A protein that grips single-stranded DNA presents an awkward surface to a helical binder: exposed aromatic rings lie among charged side chains and polar backbone groups. A binder must cover the rings without depriving their polar neighbours of hydrogen-bonding partners. Here the target is the single-stranded DNA-binding protein of Demequina, and the binder is a 74-residue minibinder. None of these designs has been made or assayed, so all structures and binding outcomes are predictions.

Target sequence: MNELQVTVVGWAATDVRLTVGKNGAAVASFRLASTPRYFDRARGEWVDGSTEWFTVRAFRGSAILIKQSVEKGQPVLVTGRMRTNLWESEKGPRTDLVIDATAVGHDLTRGFATFTRAVGDESMGEGDGTAAGEAIEAARGEAEEHGPGGEELDEPEDAEVEEPTLVR

Starting binder sequence: SDLFDEAKRLFEEIFAIMMRYRNVEFYREFFELSDRYFGYFEKAPAGEPVSDADLEQLIAELKSVLARLRAANQ

Structure prediction before any mutation:
């Protein structure tokens, strides 16, 4: 598959909204505003391009985490697969730039953030993570594996579609 | 011309100035307006029109922000 992999740094222009997808799974979405800079050869300088607006979508458990972590006006970095979505509005045809996100984070060059681990029993707000944190760091200093194994835990794609006759 | 396009141009101009000069005092107001603007798309399905009056009010608020933003950076 020839997908457009992108990384976009910008600002959450809306709050995150949770919706239910066709298969009943949670989908988070929000708008992302970014003003890229381009080198203008005629001027010999960097200039601001047009602000671009993206719809960011995330699925399953990451949808919940993003909803709880990102608010409008926050600086974010998003990576994922980009596609265009054409639709008819009352005012004529519209094109959305959509990023199916594989990762969303805060842009820490523009602000401060607090991280709380969301998986395992520690996500229950145990509060007393000091001893566990020390044990994990000791093991991490020894293991350090996370390994390449985690690098493509992507959303199920539509490769499981019942009619795969269109792909070539 | 199209009120959505006018609002979009105002958002782009405000955002560019605000980010270049780091006018953080405008961030909350700006992002509340952007959230309202995109909310019109989410709350008005393809068959439900967004009121011209709502867009004209949004544009008036954006023009006010832009004027104050320009004055702050004079």
């Amino acid at each position: 598959m020839n997908e457009l992999q992108v990384t976009v740094v910008g600002w959450a222009a809306t709050d995150v909204r949770l919706t239910v997808g066709k298969n009943g799974a949670a989908v988070a979405s929000f708008r992302l505003a970014s003003t890229p800079r381009y080198f203008d050869r005629a001027r010999g300088e960097w200039v601001d391009g047009s602000t671009e607006w993206f719809t960011v979508r995330a699925f399953r458990g990451s949808a919940i985490l993003i909803k709880q972590s990102v608010e409008k006006g926050q600086p974010v970095l998003v990576t994922g697969r980009m596609r265009t979505n054409l639709w008819e509005s009352e005012k004529g045809p519209r094109t959305d730039l959509v990023i199916d996100a594989t990762a969303v984070g805060h842009d820490l060059t523009r602000g401060f953030a607090t991280f709380t681990r969301a998986v395992g029993d520690e996500s229950m707000g145990e509060g007393d993570g000091t001893a566990a944190g020390e044990a994990i760091e000791a093991a991490r200093g020894e293991a350090e594996e996370h390994g390449p194994g985690g690098e493509e835990l992507d959303e199920p794609e539509d490769a499981e579609v019942e009619e795969p006759t269109l792909v070539r | 011309s199209d009120l959505f396009d006018e609002a979009k141009r105002l958002f782009e101009e405000i955002f560019a100035i605000m980010m270049r000069y780091r006018n953080v005092e405008f961030y909350r107001e700006f992002f509340e307006l952007s959230d309202r603007y995109f909310g019109y798309f989410e709350k008005a399905p393809a068959g439900e029109p967004v009121s011209d009056a709502d867009l004209e009010q949004l544009i008036a608020e954006l023009k006010s922000v832009l004027a104050r933003l320009r004055a702050a950076n004079q």

The binder lays two helices across the target's strands and loops. From helix 1, Phe11 meets target Trp53, while Phe15 and Met19 meet target Trp11. From helix 2, Tyr27 and Phe31 also rest on Trp11, Phe38 on Trp53, and Phe41 on target Trp87. Each variant is made from, and compared with, the working design, meaning the best sequence up to that point.

## Proline 45 to alanine

Binder Pro45, in helix 2, has no lasting contact with the target. After its mutation to alanine, the binder is predicted to hold the target more tightly than the starting design does. Ala45 packs against target Trp87, and the binder shifts its seating. Proline lacks the amide hydrogen that a helix uses, so alanine may let this turn settle against the ring. Ala45 is carried forward.

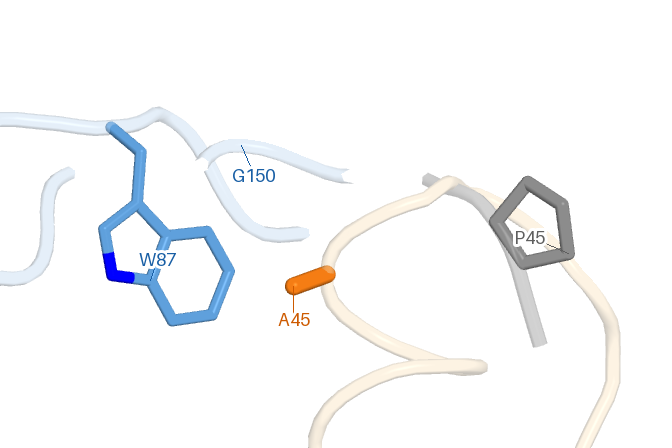
Proline 45 (gray) to alanine (orange), with target Trp87 and Gly150 in blue and the old binder laid onto the new pose. Here and below, any dashes link polar atoms that lie close in one sampled model; the text follows the consensus of the predictions, so the two can differ.

## Glutamate 42 to aspartate

In the working design, binder Glu42 of helix 2 forms a salt bridge with target Arg31. With aspartate here, the binder is expected to bind more readily. Asp42 keeps the bridge and also touches target Gly149. Since the charge is unchanged, the gain may come from a less flexible side chain that is easier to accommodate. Asp42 is retained.

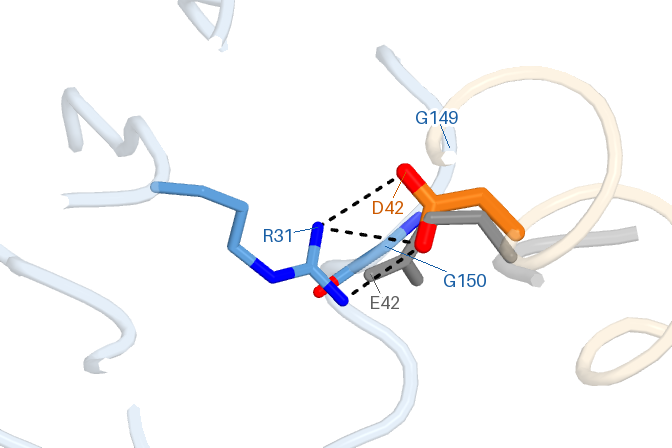
Glutamate 42 to aspartate, with target Arg31, Gly149 and Gly150.

## Aspartate 35 to tyrosine

Binder Asp35, in helix 2, hydrogen-bonds to the target backbone at Ala13 and Asp15, lies against Thr14 and Lys72, and forms salt bridges with Arg17 and Lys72, although Asp15 brings a like charge close. With tyrosine in its place, binding is expected to decrease sharply. No reliable bound arrangement emerges. A bulky, neutral ring probably cannot substitute for a small carboxylate in this polar network, and Asp35 stays.

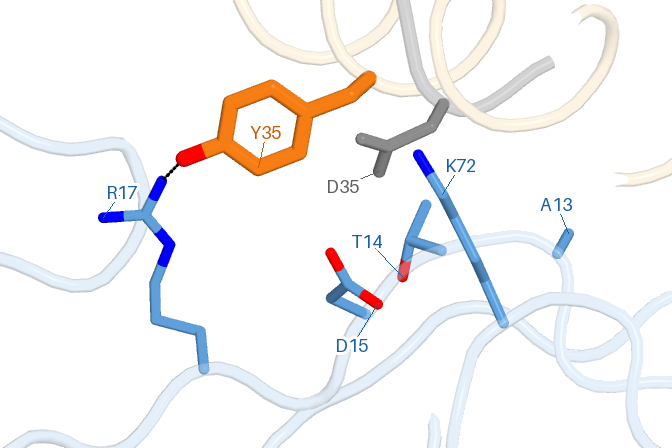
Aspartate 35 to tyrosine, with target Ala13, Thr14, Asp15, Arg17 and Lys72.

## Phenylalanine 38 to tyrosine

Binder Phe38, in helix 2, sits against target Thr14, Arg31 and Trp53. The modelled interaction suffers when it becomes tyrosine. Tyr38 keeps the same neighbours, but binder Glu12 loses its packing against target Thr51. The added hydroxyl may be costly to bury or may nudge the helices, though the contacts do not settle the cause. Phe38 is kept.

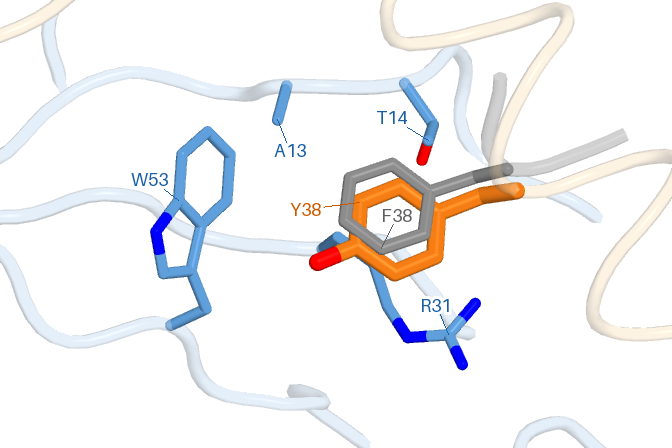
Phenylalanine 38 to tyrosine, with target Ala13, Thr14, Arg31 and Trp53.

## Phenylalanine 41 to asparagine

Binder Phe41, a turn further along helix 2, leans on target Trp87. On mutation to asparagine, predicted binding moves downward. Asn41 makes no persistent contact, and binder Asp2 ceases to pack against target Lys91, although binder Phe38 now reaches target Ala13. A small polar amide is probably a poor cover for the tryptophan ring. The mutation is set aside.

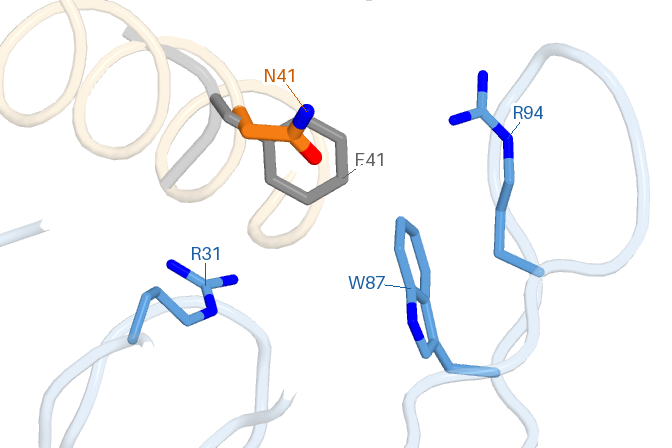
Phenylalanine 41 to asparagine, with target Arg31, Trp87 and Arg94.

## Tyrosine 27 to histidine and glutamate 32 to asparagine

In helix 2, binder Tyr27 rests on target Trp11, while Glu32 packs and pairs its charge with target Lys72. After both mutations, the binder is predicted to hold on about as tightly as the working design. His27 still meets Trp11, and Asn32 hydrogen-bonds to Lys72. Each partner stays engaged, which may explain the result, although opposing effects could also cancel. The pair is not adopted.

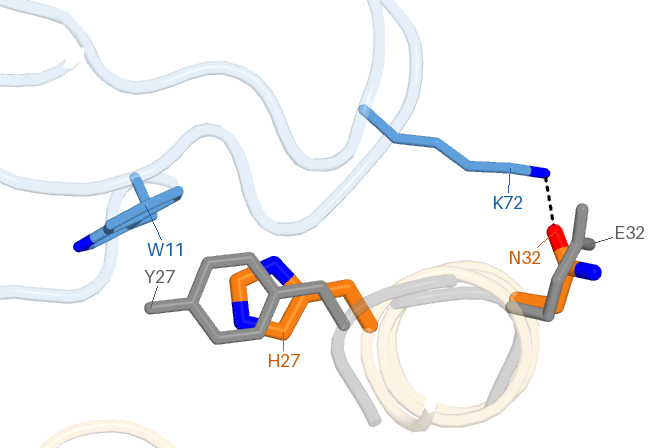
Tyrosine 27 to histidine and glutamate 32 to asparagine, with target Trp11 and Lys72.

## Aspartate 2 to tryptophan

Binder Asp2, in the N-terminal loop, lies against target Lys91 and forms salt bridges with Lys91 and Arg94. Carrying tryptophan instead, the binder is expected to bind much as before. Trp2 touches Lys91, but the bridges disappear, as does the contact between binder Ala45 and target Trp87. The larger ring may offset these losses. Asp2 remains.

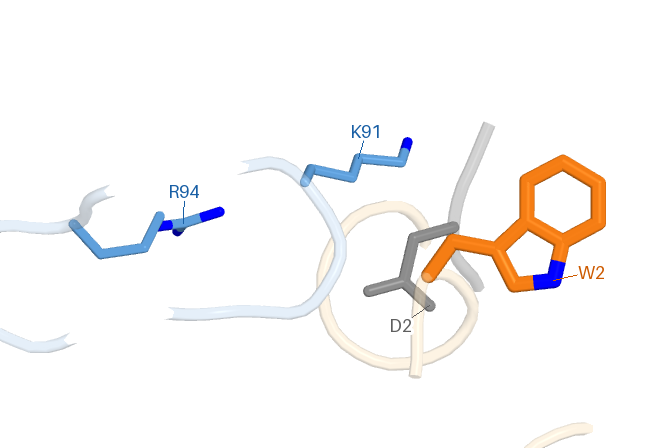
Aspartate 2 to tryptophan, with target Lys91 and Arg94.

## Serine 34 to histidine

Binder Ser34, in helix 2, hydrogen-bonds to the backbone of target Ala13. Once histidine replaces it, binding is expected to fall far below that of the working design. The variant cannot be placed on the target with confidence. The helix approaches the target backbone closely here, and probably leaves room for a hydroxyl but not an imidazole ring. Ser34 is kept.

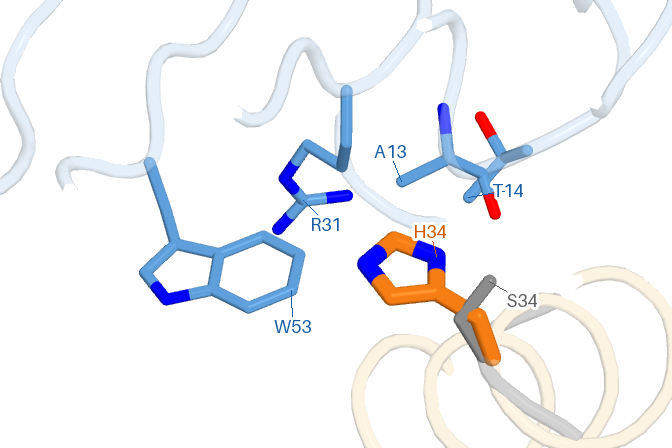
Serine 34 to histidine, laid onto the earlier design's pose, with target Ala13, Thr14, Arg31 and Trp53.

## Glutamate 12 to serine

Binder Glu12, in helix 1, lies across target Thr51 and Trp53 and hydrogen-bonds to the latter. The computed interaction benefits from the mutation to serine. Ser12 preserves the bond to Trp53 and the packing with Thr51, and adds a backbone hydrogen bond to Thr51. Elsewhere, binder Lys8 now meets Trp53, and Phe41 meets target Arg94. The shorter side chain plausibly allows a closer approach while still satisfying the indole. Ser12 joins the working design.

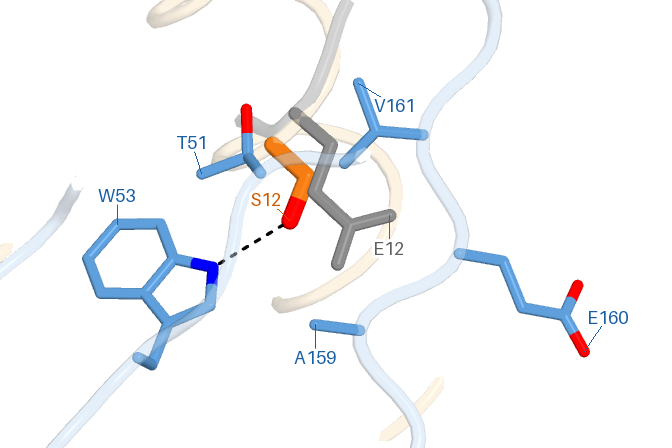
Glutamate 12 to serine, with target Thr51, Trp53 and Ala159 to Val161.

## Phenylalanine 11 to methionine and glutamate 32 to asparagine

Binder Phe11, in helix 1, presses on target Trp53, while Glu32 now only grazes target Lys72. With both mutations, predicted binding moves upward. Met11 stays on Trp53, Asn32 hydrogen-bonds to Lys72, and the binder repositions. Flexible methionine may adapt better to the ring, but neither mutation can take the credit alone, since the earlier Asn32 variant had a different companion and background. Both are carried forward.

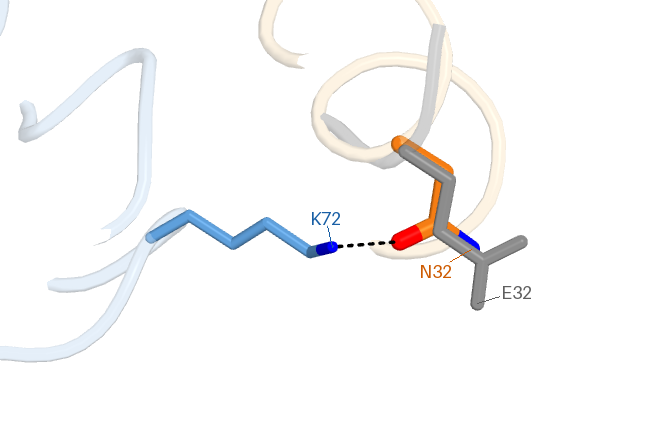
Glutamate 32 to asparagine, with target Lys72.

## Aspartate 42 to histidine

Binder Asp42 pairs with target Arg31. After mutation to histidine, the modelled hold on the target is about as tight as before. His42 gives up the salt bridge and only brushes target Arg17. This suggests that the bridge itself contributes little, as is common for ion pairs competing with water. Asp42 stays.

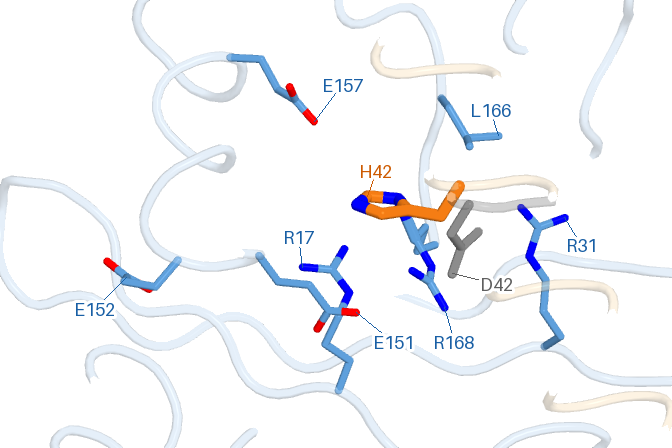
Aspartate 42 to histidine, with target residues including Arg17 and Arg31.

## Lysine 8 to leucine

Binder Lys8, in helix 1, lies along target Trp53. With leucine here, the binder is predicted to bind about as readily. Leu8 touches the same ring, so the contact probably depends on the hydrocarbon that both side chains offer. The working design keeps Lys8.

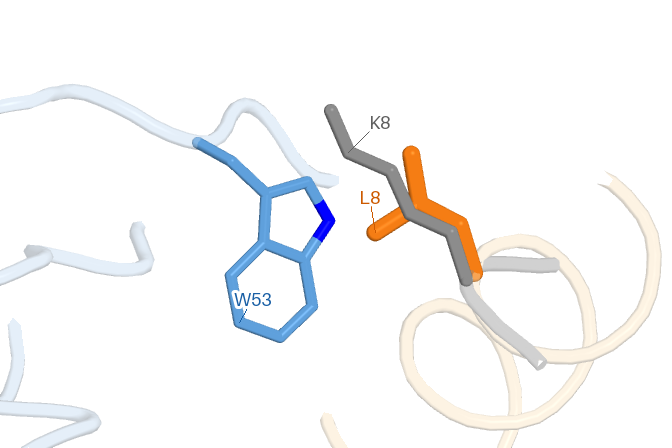
Lysine 8 to leucine, with target Trp53.

## Aspartate 52 to glutamate

Binder Asp52, in helix 3, makes no sustained contact with the target. For the glutamate variant, binding is expected to stay level. Glu52 likewise finds no partner, and an extra methylene away from the interface presumably changes little. It is not adopted.

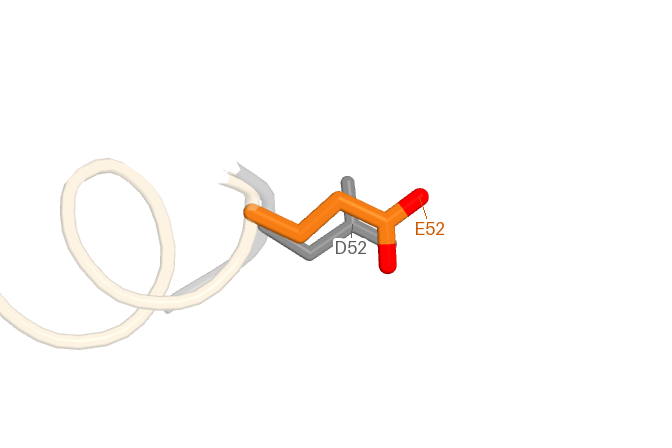
Aspartate 52 to glutamate, with no target residue near enough to be drawn.

## Aspartate 2 to asparagine and phenylalanine 38 to tryptophan

Binder Asp2 touches target Lys91 and pairs with Arg94, while binder Phe38 sits among target Thr14, Arg31 and Trp53. The predicted interaction is essentially unaffected by the double mutation. Asn2 keeps Lys91 but loses the salt bridge, and Trp38 retains the old ring's neighbours. Binder Asp35 loses its backbone bond to target Ala13. A larger ring apparently fits at position 38, though the two effects cannot be separated. Neither mutation is kept.

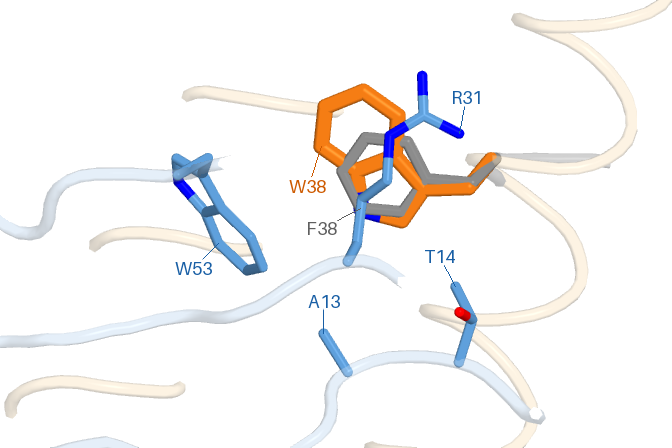
Phenylalanine 38 to tryptophan, with target Ala13, Thr14, Arg31 and Trp53.

## Alanine 46 to arginine

Binder Ala46, in helix 2, has no stable partner on the target. On mutation to arginine, computed binding moves neither up nor down appreciably. Arg46 also forms no lasting contact, and probably remains solvated. Ala46 stays.

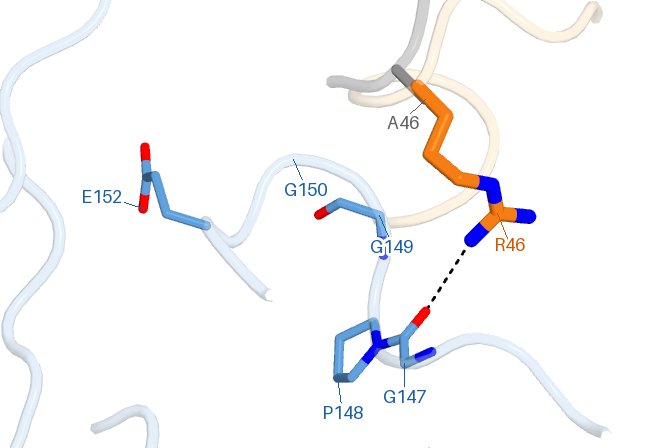
Alanine 46 to arginine, with target Gly147 to Gly150 and Glu152.

## Arginine 22 to aspartate

Binder Arg22, in the loop after helix 1, sits near the like charge of target Arg110. After mutation to aspartate, the binder is predicted to hold on about as tightly as the working design. Asp22 makes only glancing contact with Arg110. Water may screen these loop charges enough that removing the repulsion gains little. Arg22 is retained.

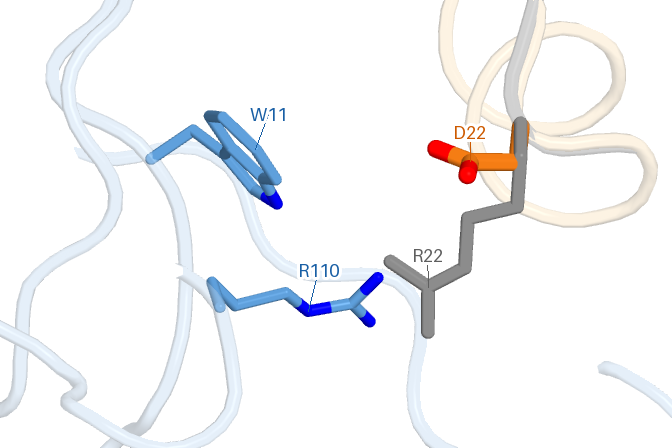
Arginine 22 to aspartate, with target Trp11 and Arg110.

## Aspartate 42 to asparagine

This mutation replaces binder Asp42, the salt-bridge partner of target Arg31, with its neutral amide. The binder is expected to bind much as before. Asn42 hydrogen-bonds to Arg31. Together with the histidine variant, this implies that negative charge is dispensable here, and that glutamate's drawback may lie in its longer, flexible chain. Asp42 remains.

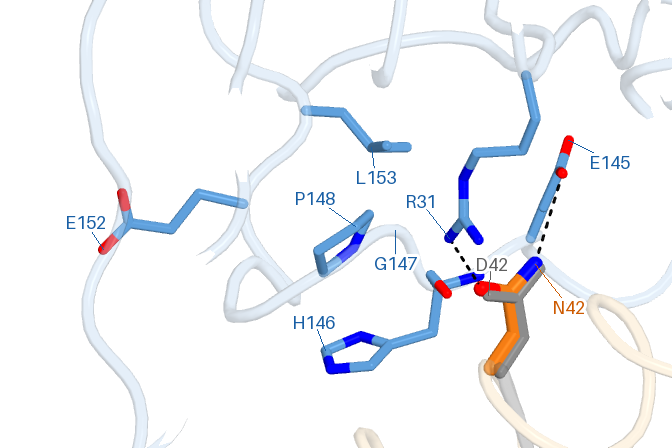
Aspartate 42 to asparagine, with target residues including Arg31, Glu145 and His146.

## The resulting design and its interface

The best design carries phenylalanine 11 to methionine, glutamate 12 to serine, glutamate 32 to asparagine, glutamate 42 to aspartate and proline 45 to alanine. It is predicted to bind far better than the starting design, and its interface is modelled with confidence.

Final binder sequence: SDLFDEAKRLMSEIFAIMMRYRNVEFYREFFNLSDRYFGYFDKAAAGEPVSDADLEQLIAELKSVLARLRAANQ

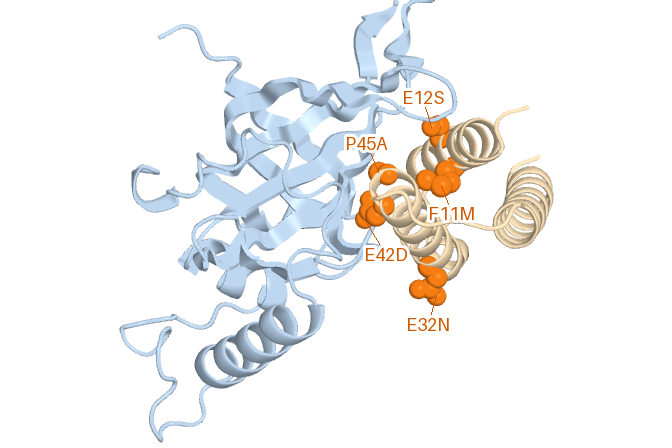
The final complex, with the target in pale blue, the binder in pale orange and side chains that differ from the start as orange spheres.

The predictions favor nonpolar cover for the target's tryptophans. Binder Met11, Phe38 and the stem of Lys8 cover Trp53, while Phe41 and Ala45 cover Trp87. Binder Phe15, Met19, Tyr27 and Phe31 surround Trp11, although their individual worth is not isolated by any variant.

Between these patches, the predictions favor compact polar residues: binder Ser12 beside target Thr51 and Trp53, Ser34 against the Ala13 backbone, and Asp35 between Arg17 and Lys72. At position 42, aspartate is preferred to glutamate, with asparagine and histidine serving about as well as aspartate. Met11 and Asn32 are supported only as a pair, and positions 2, 8, 22, 46 and 52 tolerate the substitutions examined.

The predictions disfavor proline at 45, glutamate at 12, tyrosine at 38 and a small amide in place of the ring at 41. Above all, they argue against bulky rings at 34 and 35, where helix 2 meets the target backbone through small, hydrogen-bonding residues.